# Reading a Minibinder Interface on an EVE Domain Protein

The target is an EVE domain-containing protein from Thalassiosirales, an order of diatoms. The binder is a minibinder of 93 residues.

Target sequence: MSSKPQSTSTSDNTNDTDGNALQYFLLKSEPSDYSISDLQNDQTDEWNGIRNYQARNYLRSMKVNDRAFFYHSKASKPSLTGIVGTVRIARTAQPDMTAFDTKSEYYDAKCTKEDCKWSSVLMEYEQTFPVVLSLKELKDIAAKEPEGIIAGMGLLKQSRLSVVPLTFEEWGEVMRLIEAKIDDD

Starting design: MSAEEKRQELEMQMLDIMEEIADAALTSSLSEEDKERFEYLLSEMERAAERGKPSSPELLREFIDLAERHFGNGPYARSIERLRALLRELEAQ

Modelled complex:
Amino acid sequence: MSSKPQSTSTSDNTNDTDGNALQYFLLKSEPSDYSISDLQNDQTDEWNGIRNYQARNYLRSMKVNDRAFFYHSKASKPSLTGIVGTVRIARTAQPDMTAFDTKSEYYDAKCTKEDCKWSSVLMEYEQTFPVVLSLKELKDIAAKEPEGIIAGMGLLKQSRLSVVPLTFEEWGEVMRLIEAKIDDD
Amino acid sequence: MSAEEKRQELEMQMLDIMEEIADAALTSSLSEEDKERFEYLLSEMERAAERGKPSSPELLREFIDLAERHFGNGPYARSIERLRALLRELEAQ
Repeated sequence: MSSKPQSTSTSDNTNDTDGNALQYFLLKSEPSDYSISDLQNDQTDEWNGIRNYQARNYLRSMKVNDRAFFYHSKASKPSLTGIVGTVRIARTAQPDMTAFDTKSEYYDAKCTKEDCKWSSVLMEYEQTFPVVLSLKELKDIAAKEPEGIIAGMGLLKQSRLSVVPLTFEEWGEVMRLIEAKIDDD
Repeated sequence: MSAEEKRQELEMQMLDIMEEIADAALTSSLSEEDKERFEYLLSEMERAAERGKPSSPELLREFIDLAERHFGNGPYARSIERLRALLRELEAQ
């Protein structure tokens, strides 16, 4: 029995109190640098160190309560590389403070606090899934259904992008796959 | 779109092709030294891109020349031609 999709019946499917539709994203983190377990312990953390303009623009478009998958990139095993949990955007974009830290690999001498081209958001831990929906599984699904929802995801089409927007349908399909994987355990 | 944004878009396209070729090298019969050189050149461009820094034209040319020597007469010939075209576009910025 396939699991039920994570449909629009939850609070994620309703507009915010101002009539704004919730947006969905996927955020990539190397677990050796910062894992979902680290975020669970910290509860909130700055999502910073983004120096790609397209990714920066997606950060700037985020609103409070937007949701994102937490994605482990370059995990120790291929089966552990993938979607591992969810986060909520707790604060919208502000200047990325690593741009001002001369010891940071993300230092940018051209940035000032009044005119900084780099941005960070505050993310808040929501959940860790009891399964990993791996990149390999997503690629296999896309290969079998090249016109399907998974095949169209930016995760697969722009694999170098570390901040990826998701459509409502893409969010729902990923949640359905996670629920199905949990049920098969 | 600013010139820096256009540079990054060109660099991302180059990185996708470079990764394809480096993966081919990794699974090939090339020497370990050649495999390591492909990986090194790819990783240097990845590091620059991650930090928002311009790529090194010299390292890019070395990658392309290395790819031509090992893969120029096979299924990656068009990919290598595209890398050269992207590099020319990047240098014209």

Two binder helices meet the target, mostly on its loops. On helix 1, E4 pairs with the target's K117 and, with E5 and Q8, lies against the target's Y53; Q8 also hydrogen-bonds to the backbone of the target's R51 and Y53. Further along, M12, L15, D16 and E19 gather around the target's R160, joined from helix 2 by E46. At the far end of helix 2, the binder's E50 and R51 face the target's E105 and Y106.

Structures and outcomes alike are computed, and no experiment has confirmed any of them. Each step below tries its substitutions on the best design so far, and the reader may like to guess the result from the heading.

## Step 1. D16->N / E50->K

With D16->N on helix 1 and E50->K on helix 2, the predicted association of this binder with the target seems to hold at about the same level, so neither substitution is carried forward. D16 had a salt bridge with the target's R160; N16 keeps only a hydrogen bond, and the neighboring E19 loses some contact there. E50 touched and hydrogen-bonded to the target's Y106 but sat near E105, which is also negative. K50 stays against Y106 and forms salt bridges with the target's E30 and D33. Perhaps the charge pairing gained at 50 offsets that lost at 16.

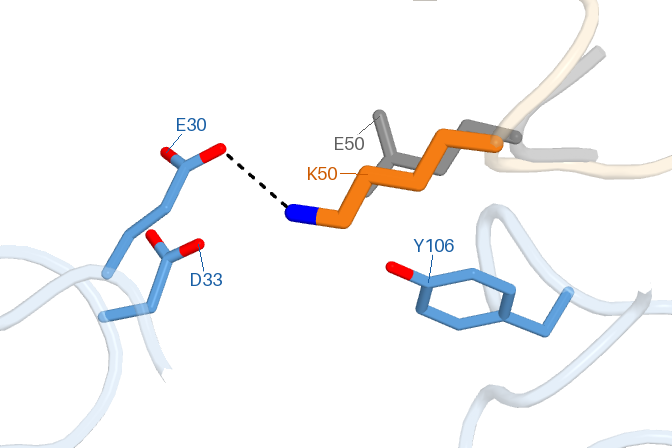
Close-up of E50->K with the target's E30, D33 and Y106; the old side chain is gray, the new one orange and the target's residues blue. Here and below, any dashes link polar atoms that lie close in one sampled model; the text counts only contacts that most of the models share.

## Step 2. D16->V / E50->K

Should D16->V / E50->K be made, recognition of the target will improve, according to the model, and both substitutions enter the best design so far. V16 merely grazes the target's S159 and R160, where D16 had a salt bridge. K50 rests on Y106, this time without a salt bridge. L15 also loses a backbone hydrogen bond to R160, and the binder's R51 touches E105 less. The contact list shrinks, so it does not explain the gain. Since step 1 had the same lysine, the comparison does favor valine over asparagine at 16, perhaps because a nonpolar side chain suits this spot.

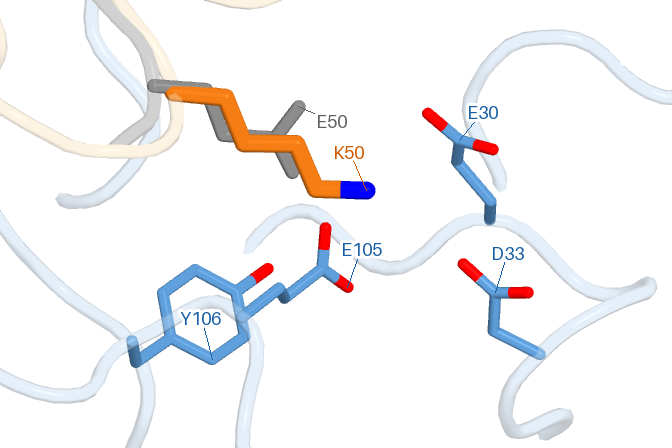
Close-up of E50->K, here made alongside D16->V, with the target's E30, D33, E105 and Y106.

## Step 3. L15->V / G52->S

When L15->V on helix 1 and G52->S in the loop after helix 2 are introduced into the running best, predicted binding to the target is greatly weakened, and the best design so far stands. L15 lies against the target's R160, while G52 only brushes the target's R51. The model does not settle on a reliable placement for the variant, so there are no new contacts to compare. Valine is smaller than leucine and may cover R160 less well, but the serine could share the blame.

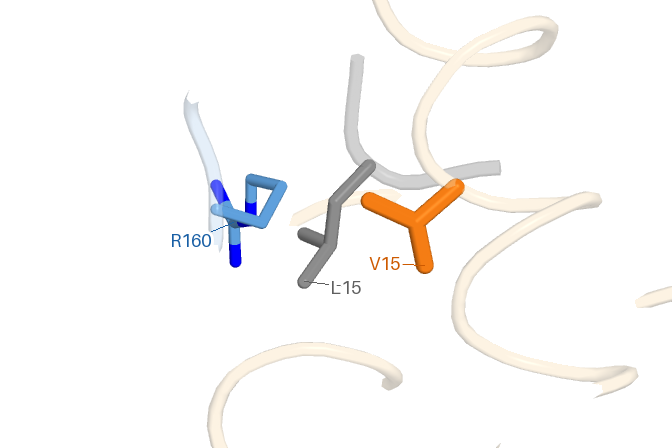
Close-up of L15->V with the target's R160.

## Step 4. E5->S / R51->H

With E5->S on helix 1 and R51->H on helix 2, the association of this binder with the target seems to deteriorate badly in the prediction, and neither is kept. S5 still touches the target's Y53, as E5 did. The binder's R51 had a salt bridge with the target's E105; H51 replaces it with a hydrogen bond and rests against both E105 and Y106. Contact therefore survives at both positions, and the contacts alone do not account for so large a drop.

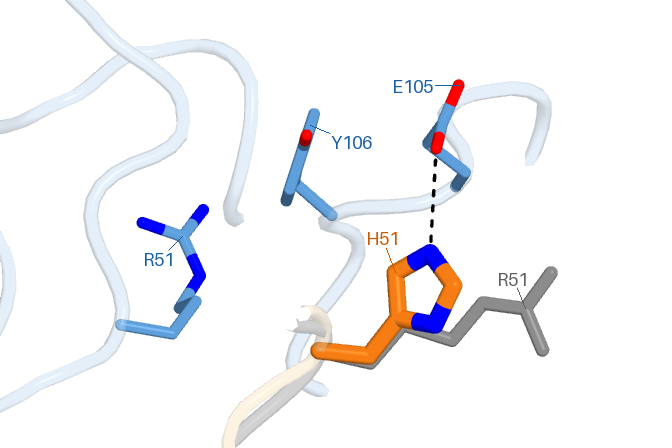
Close-up of R51->H on the binder with the target's R51, E105 and Y106.

## Step 5. Q8->F / E19->W

Should Q8->F / E19->W be made, both on helix 1, recognition of the target will deteriorate sharply, the model predicts, and the best design so far is unchanged. Q8 hydrogen-bonds to the backbone of the target's R51 and Y53 and lies against N52 and Y53, while E19 holds a salt bridge with R160. The variant has no dependable modelled placement. Phenylalanine cannot form glutamine's hydrogen bonds and tryptophan carries no negative charge, so both losses may contribute.

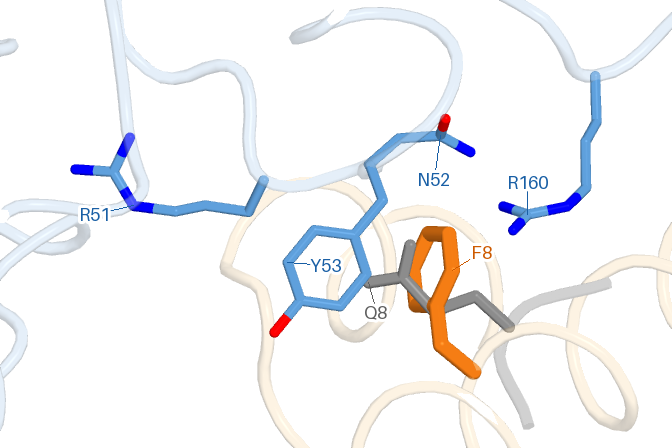
Close-up of Q8->F with the target's R51, N52, Y53 and R160.

## Step 6. E19->R / E46->P

When E19->R on helix 1 and E46->P on helix 2 are introduced into the running best, binding to the target is much weakened in the prediction, and both are set aside. E19 and E46 each form a salt bridge with the target's R160, so two acids share one arginine. The model gives the variant no trustworthy pose. The likely trouble is charge: R19 would bring a positive group toward a positive residue, and P46 has no charge to offer.

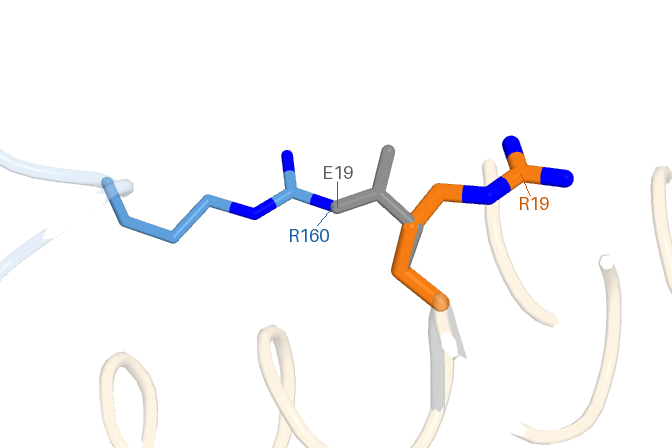
Close-up of E19->R near the target's R160, with the variant laid onto the earlier design's pose.

## Step 7. E5->A / E19->L

With E5->A / E19->L, both on helix 1, the association of this binder with the target seems to deteriorate greatly, as modelled, and the best design so far remains. E5 lies against the target's Y53 and E19 pairs with R160. Again the variant cannot be placed with confidence. Leucine is similar in size to glutamate but uncharged, so a lost salt bridge is a reasonable suspect, though the alanine also removes most of the side chain facing Y53.

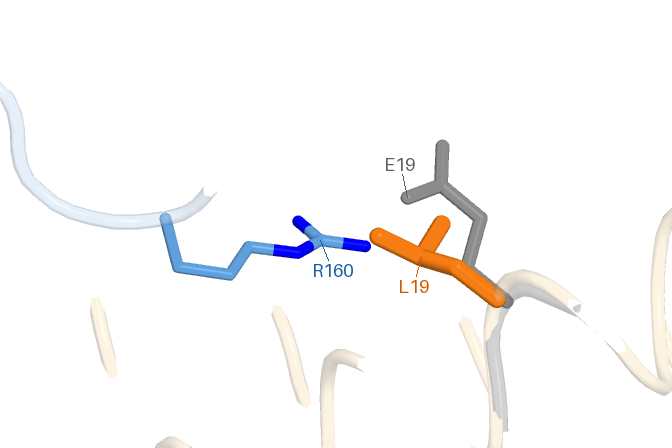
Close-up of E19->L near the target's R160, with the variant laid onto the earlier design's pose.

## Step 8. K50->L / G52->I

Should K50->L on helix 2 and G52->I in the following loop be made, recognition of the target will deteriorate strongly, by the model's estimate, and neither is carried forward. K50 rests on the target's Y106, in a neighborhood that includes the acids E30, D33 and E105; G52 just skims the target's R51. The variant's own contacts cannot be read, for want of a reliable pose. Leucine gives up a positive charge that should suit these acids, while isoleucine adds bulk where glycine had no side chain.

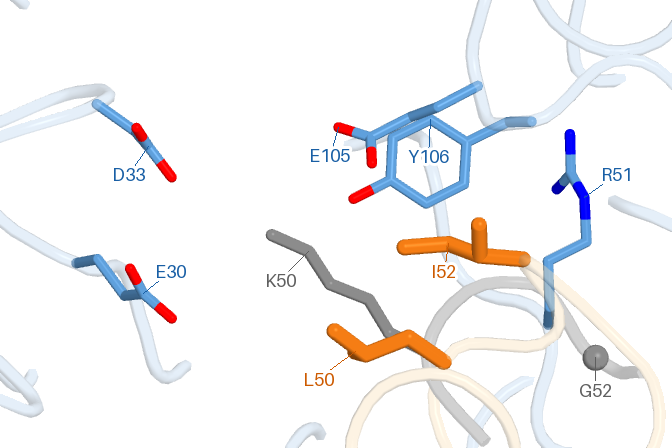
Close-up of K50->L / G52->I with the target's E30, D33, R51, E105 and Y106, the variant laid onto the earlier design's pose.

## Step 9. E5->T / Q8->W

When E5->T / Q8->W is introduced into the running best, both on helix 1, predicted binding to the target is severely weakened, and the design stays as it was. E5 touches the target's Y53, and Q8 combines contact with N52 and Y53 with hydrogen bonds to the backbone of R51 and Y53. No confident new arrangement emerges. Tryptophan is much larger than glutamine and lacks its amide group, which may cost those hydrogen bonds; the threonine's share is unknown.

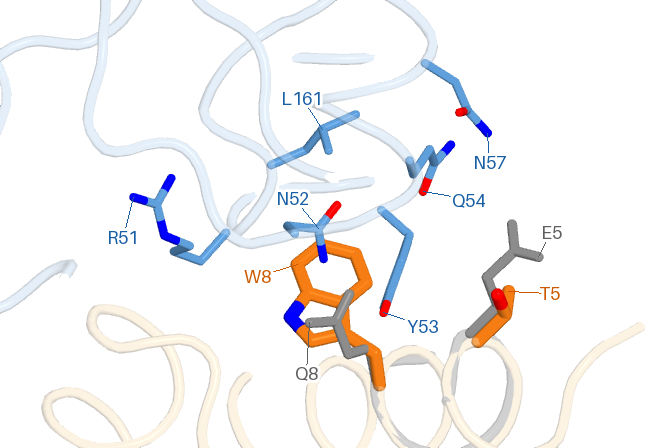
Close-up of Q8->W / E5->T with the target's R51, N52, Y53, Q54, N57 and L161, the variant laid onto the earlier design's pose.

## Step 10. M12->A / K50->S

With M12->A on helix 1 and K50->S on helix 2, the association of this binder with the target seems to deteriorate markedly in the prediction, and both are dropped. M12 covers the target's R160 and L161, and K50 lies along Y106. The variant's placement is too uncertain to show what replaces them. Both new side chains are far smaller, so lost reach and coverage are a natural inference, without telling which position matters more.

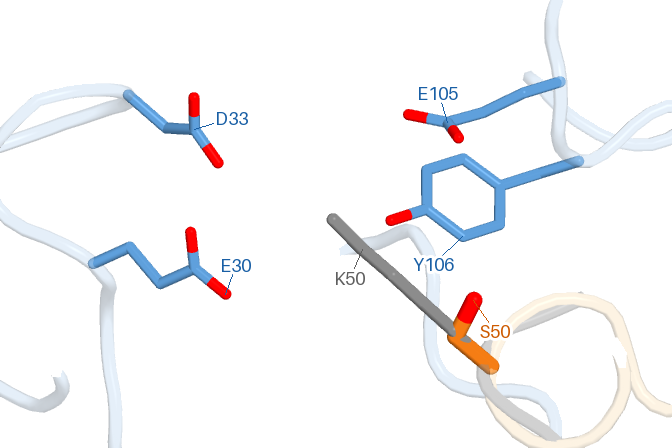
Close-up of K50->S with the target's E30, D33, E105 and Y106, the variant laid onto the earlier design's pose.

## Step 11. E5->D / E19->D

Should E5->D / E19->D be made, both on helix 1, recognition of the target will deteriorate, the model predicts, and the best design so far is retained. Here the variant can be placed. D5 still rests on the target's Y53, but D19 only skims R160, where E19 had a salt bridge. Aspartate keeps the negative charge on a shorter side chain, so insufficient reach at 19 may be the reason.

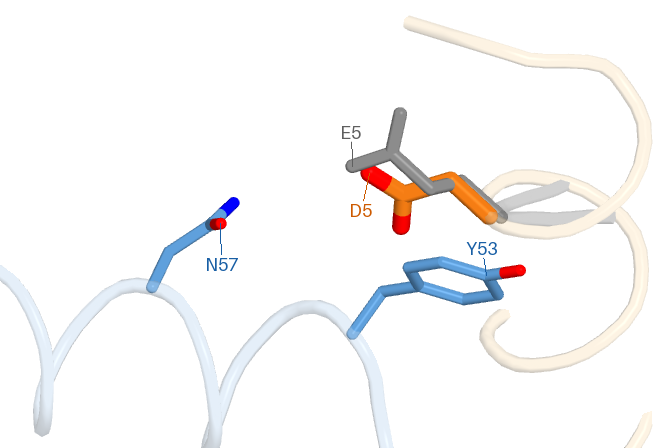
Close-up of E5->D with the target's Y53 and N57.

## Step 12. L42->F / R51->L

When L42->F / R51->L is introduced into the running best, both on helix 2, binding to the target is improved in the prediction, and both substitutions are carried forward. F42 grazes the target's R160 much as L42 did. The binder's R51 gives up its salt bridge with the target's E105, and L51 lies against E105 and Y106 instead. V16 now makes firmer contact with R160. Nonpolar contact with the aromatic Y106 may help, but H51 touched the same two residues in step 4, so the contacts do not fully explain the gain.

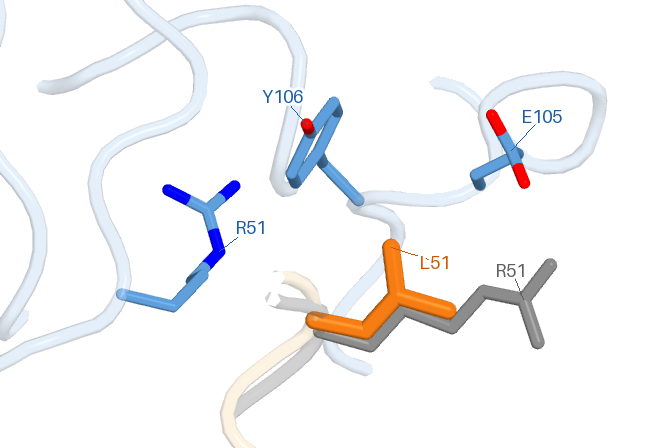
Close-up of R51->L on the binder with the target's R51, E105 and Y106.

## Step 13. E11->D / V16->N

With E11->D / V16->N, both on helix 1, the association of this binder with the target seems to deteriorate, as modelled, and neither is kept. Position 11 has no steady target contact before or after. V16 lies against the target's R160, whereas N16 hydrogen-bonds to it. L15 gains a backbone hydrogen bond to R160, but M12 loses contact with L161 and E46 loses some with R160. Polar asparagine may simply suit this spot less well than valine, as step 1 beside step 2 also suggests.

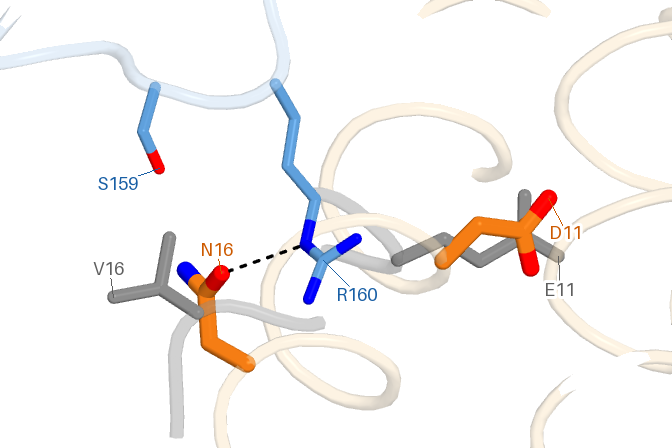
Close-up of V16->N / E11->D with the target's S159 and R160.

## Step 14. L15->Q / G52->W

Should L15->Q on helix 1 and G52->W in the loop after helix 2 be made, recognition of the target will deteriorate heavily, according to the model, and the best design so far holds its place. L15 lies on the target's R160; G52 scarcely meets the target's R51. The variant lacks a dependable pose. Tryptophan is the largest side chain, put where there was none, and may not fit, while glutamine swaps a nonpolar contact for a polar one.

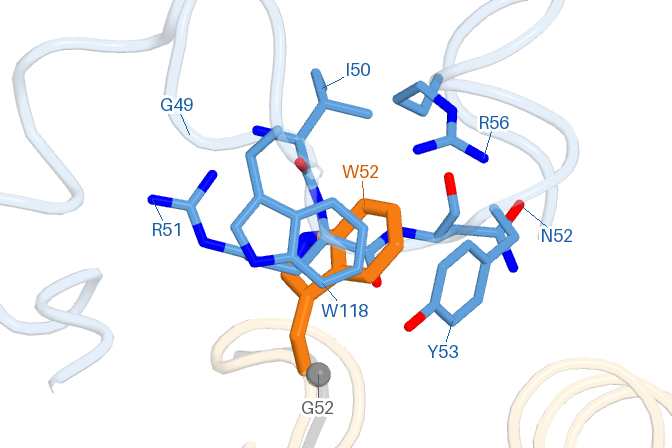
Close-up of G52->W with the target's G49, I50, R51, N52, Y53, R56 and W118, the variant laid onto the earlier design's pose.

## Step 15. E5->I / E46->Q

When E5->I on helix 1 and E46->Q on helix 2 are introduced into the running best, predicted binding to the target is weakened, and both are left out. I5 still touches the target's Y53. E46 has salt bridges with the target's K74 and R160, while Q46 only grazes them. Glutamine is nearly the same size but neutral, so lost charge is the likeliest reason, with the isoleucine's part unresolved.

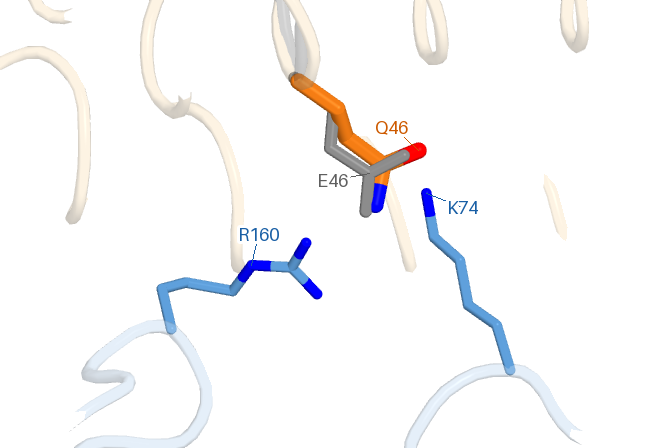
Close-up of E46->Q with the target's K74 and R160.

## The final design

The overall best is the design from step 12, which carries D16->V, L42->F, E50->K and R51->L. It is predicted to bind far better than the starting design.

Final design: MSAEEKRQELEMQMLVIMEEIADAALTSSLSEEDKERFEYLFSEMERAAKLGKPSSPELLREFIDLAERHFGNGPYARSIERLRALLRELEAQ

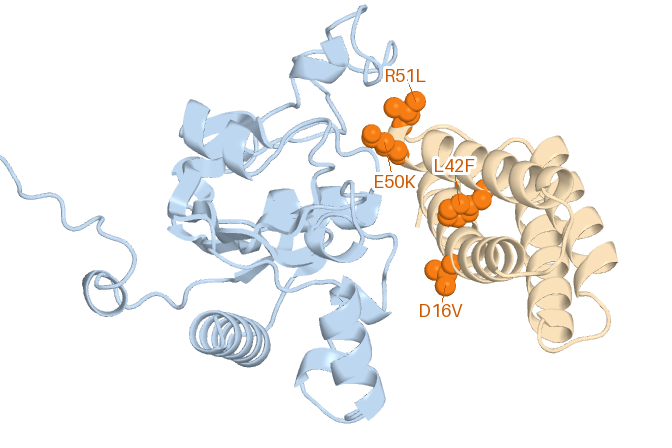
The whole final complex, with the target pale blue, the binder pale orange and the side chains that differ from the start shown as orange spheres.

## What this target wants from a binder

The predictions favor a binder that treats the target's R160 as its central anchor. Around it, positions 12, 15 and 16 favor nonpolar side chains, here methionine, leucine and valine. Valine at 16 has the clearest support, having fared better than asparagine beside the same lysine. Positions 19 and 46 favor glutamate: neutral, reversed or shortened replacements at 19, and neutral ones at 46, all came with losses, though always alongside another substitution.

Near the target's Y53, position 8 favors glutamine, whose hydrogen bonds large aromatic residues do not replace. Glutamate at 5 was never bettered, but its contact with Y53 often survived replacement, so its role remains unclear. E4, which pairs with K117 and meets Y53, was never varied.

At the far end of helix 2, lysine at 50 suits an acidic neighborhood and pairs with the target's D33 in the final model. Leucine at 51 lies against E105 and Y106, while the untested R47 pairs with E105. Leucine's advantage at 51 arrived together with phenylalanine at 42, so neither can claim it alone.

What the predictions disfavor is losing negative charge near R160, trimming the nonpolar side chains beside it, or removing the positive charge at 50. Adding a side chain at G52 also looks unwise, though every such trial changed a second position too.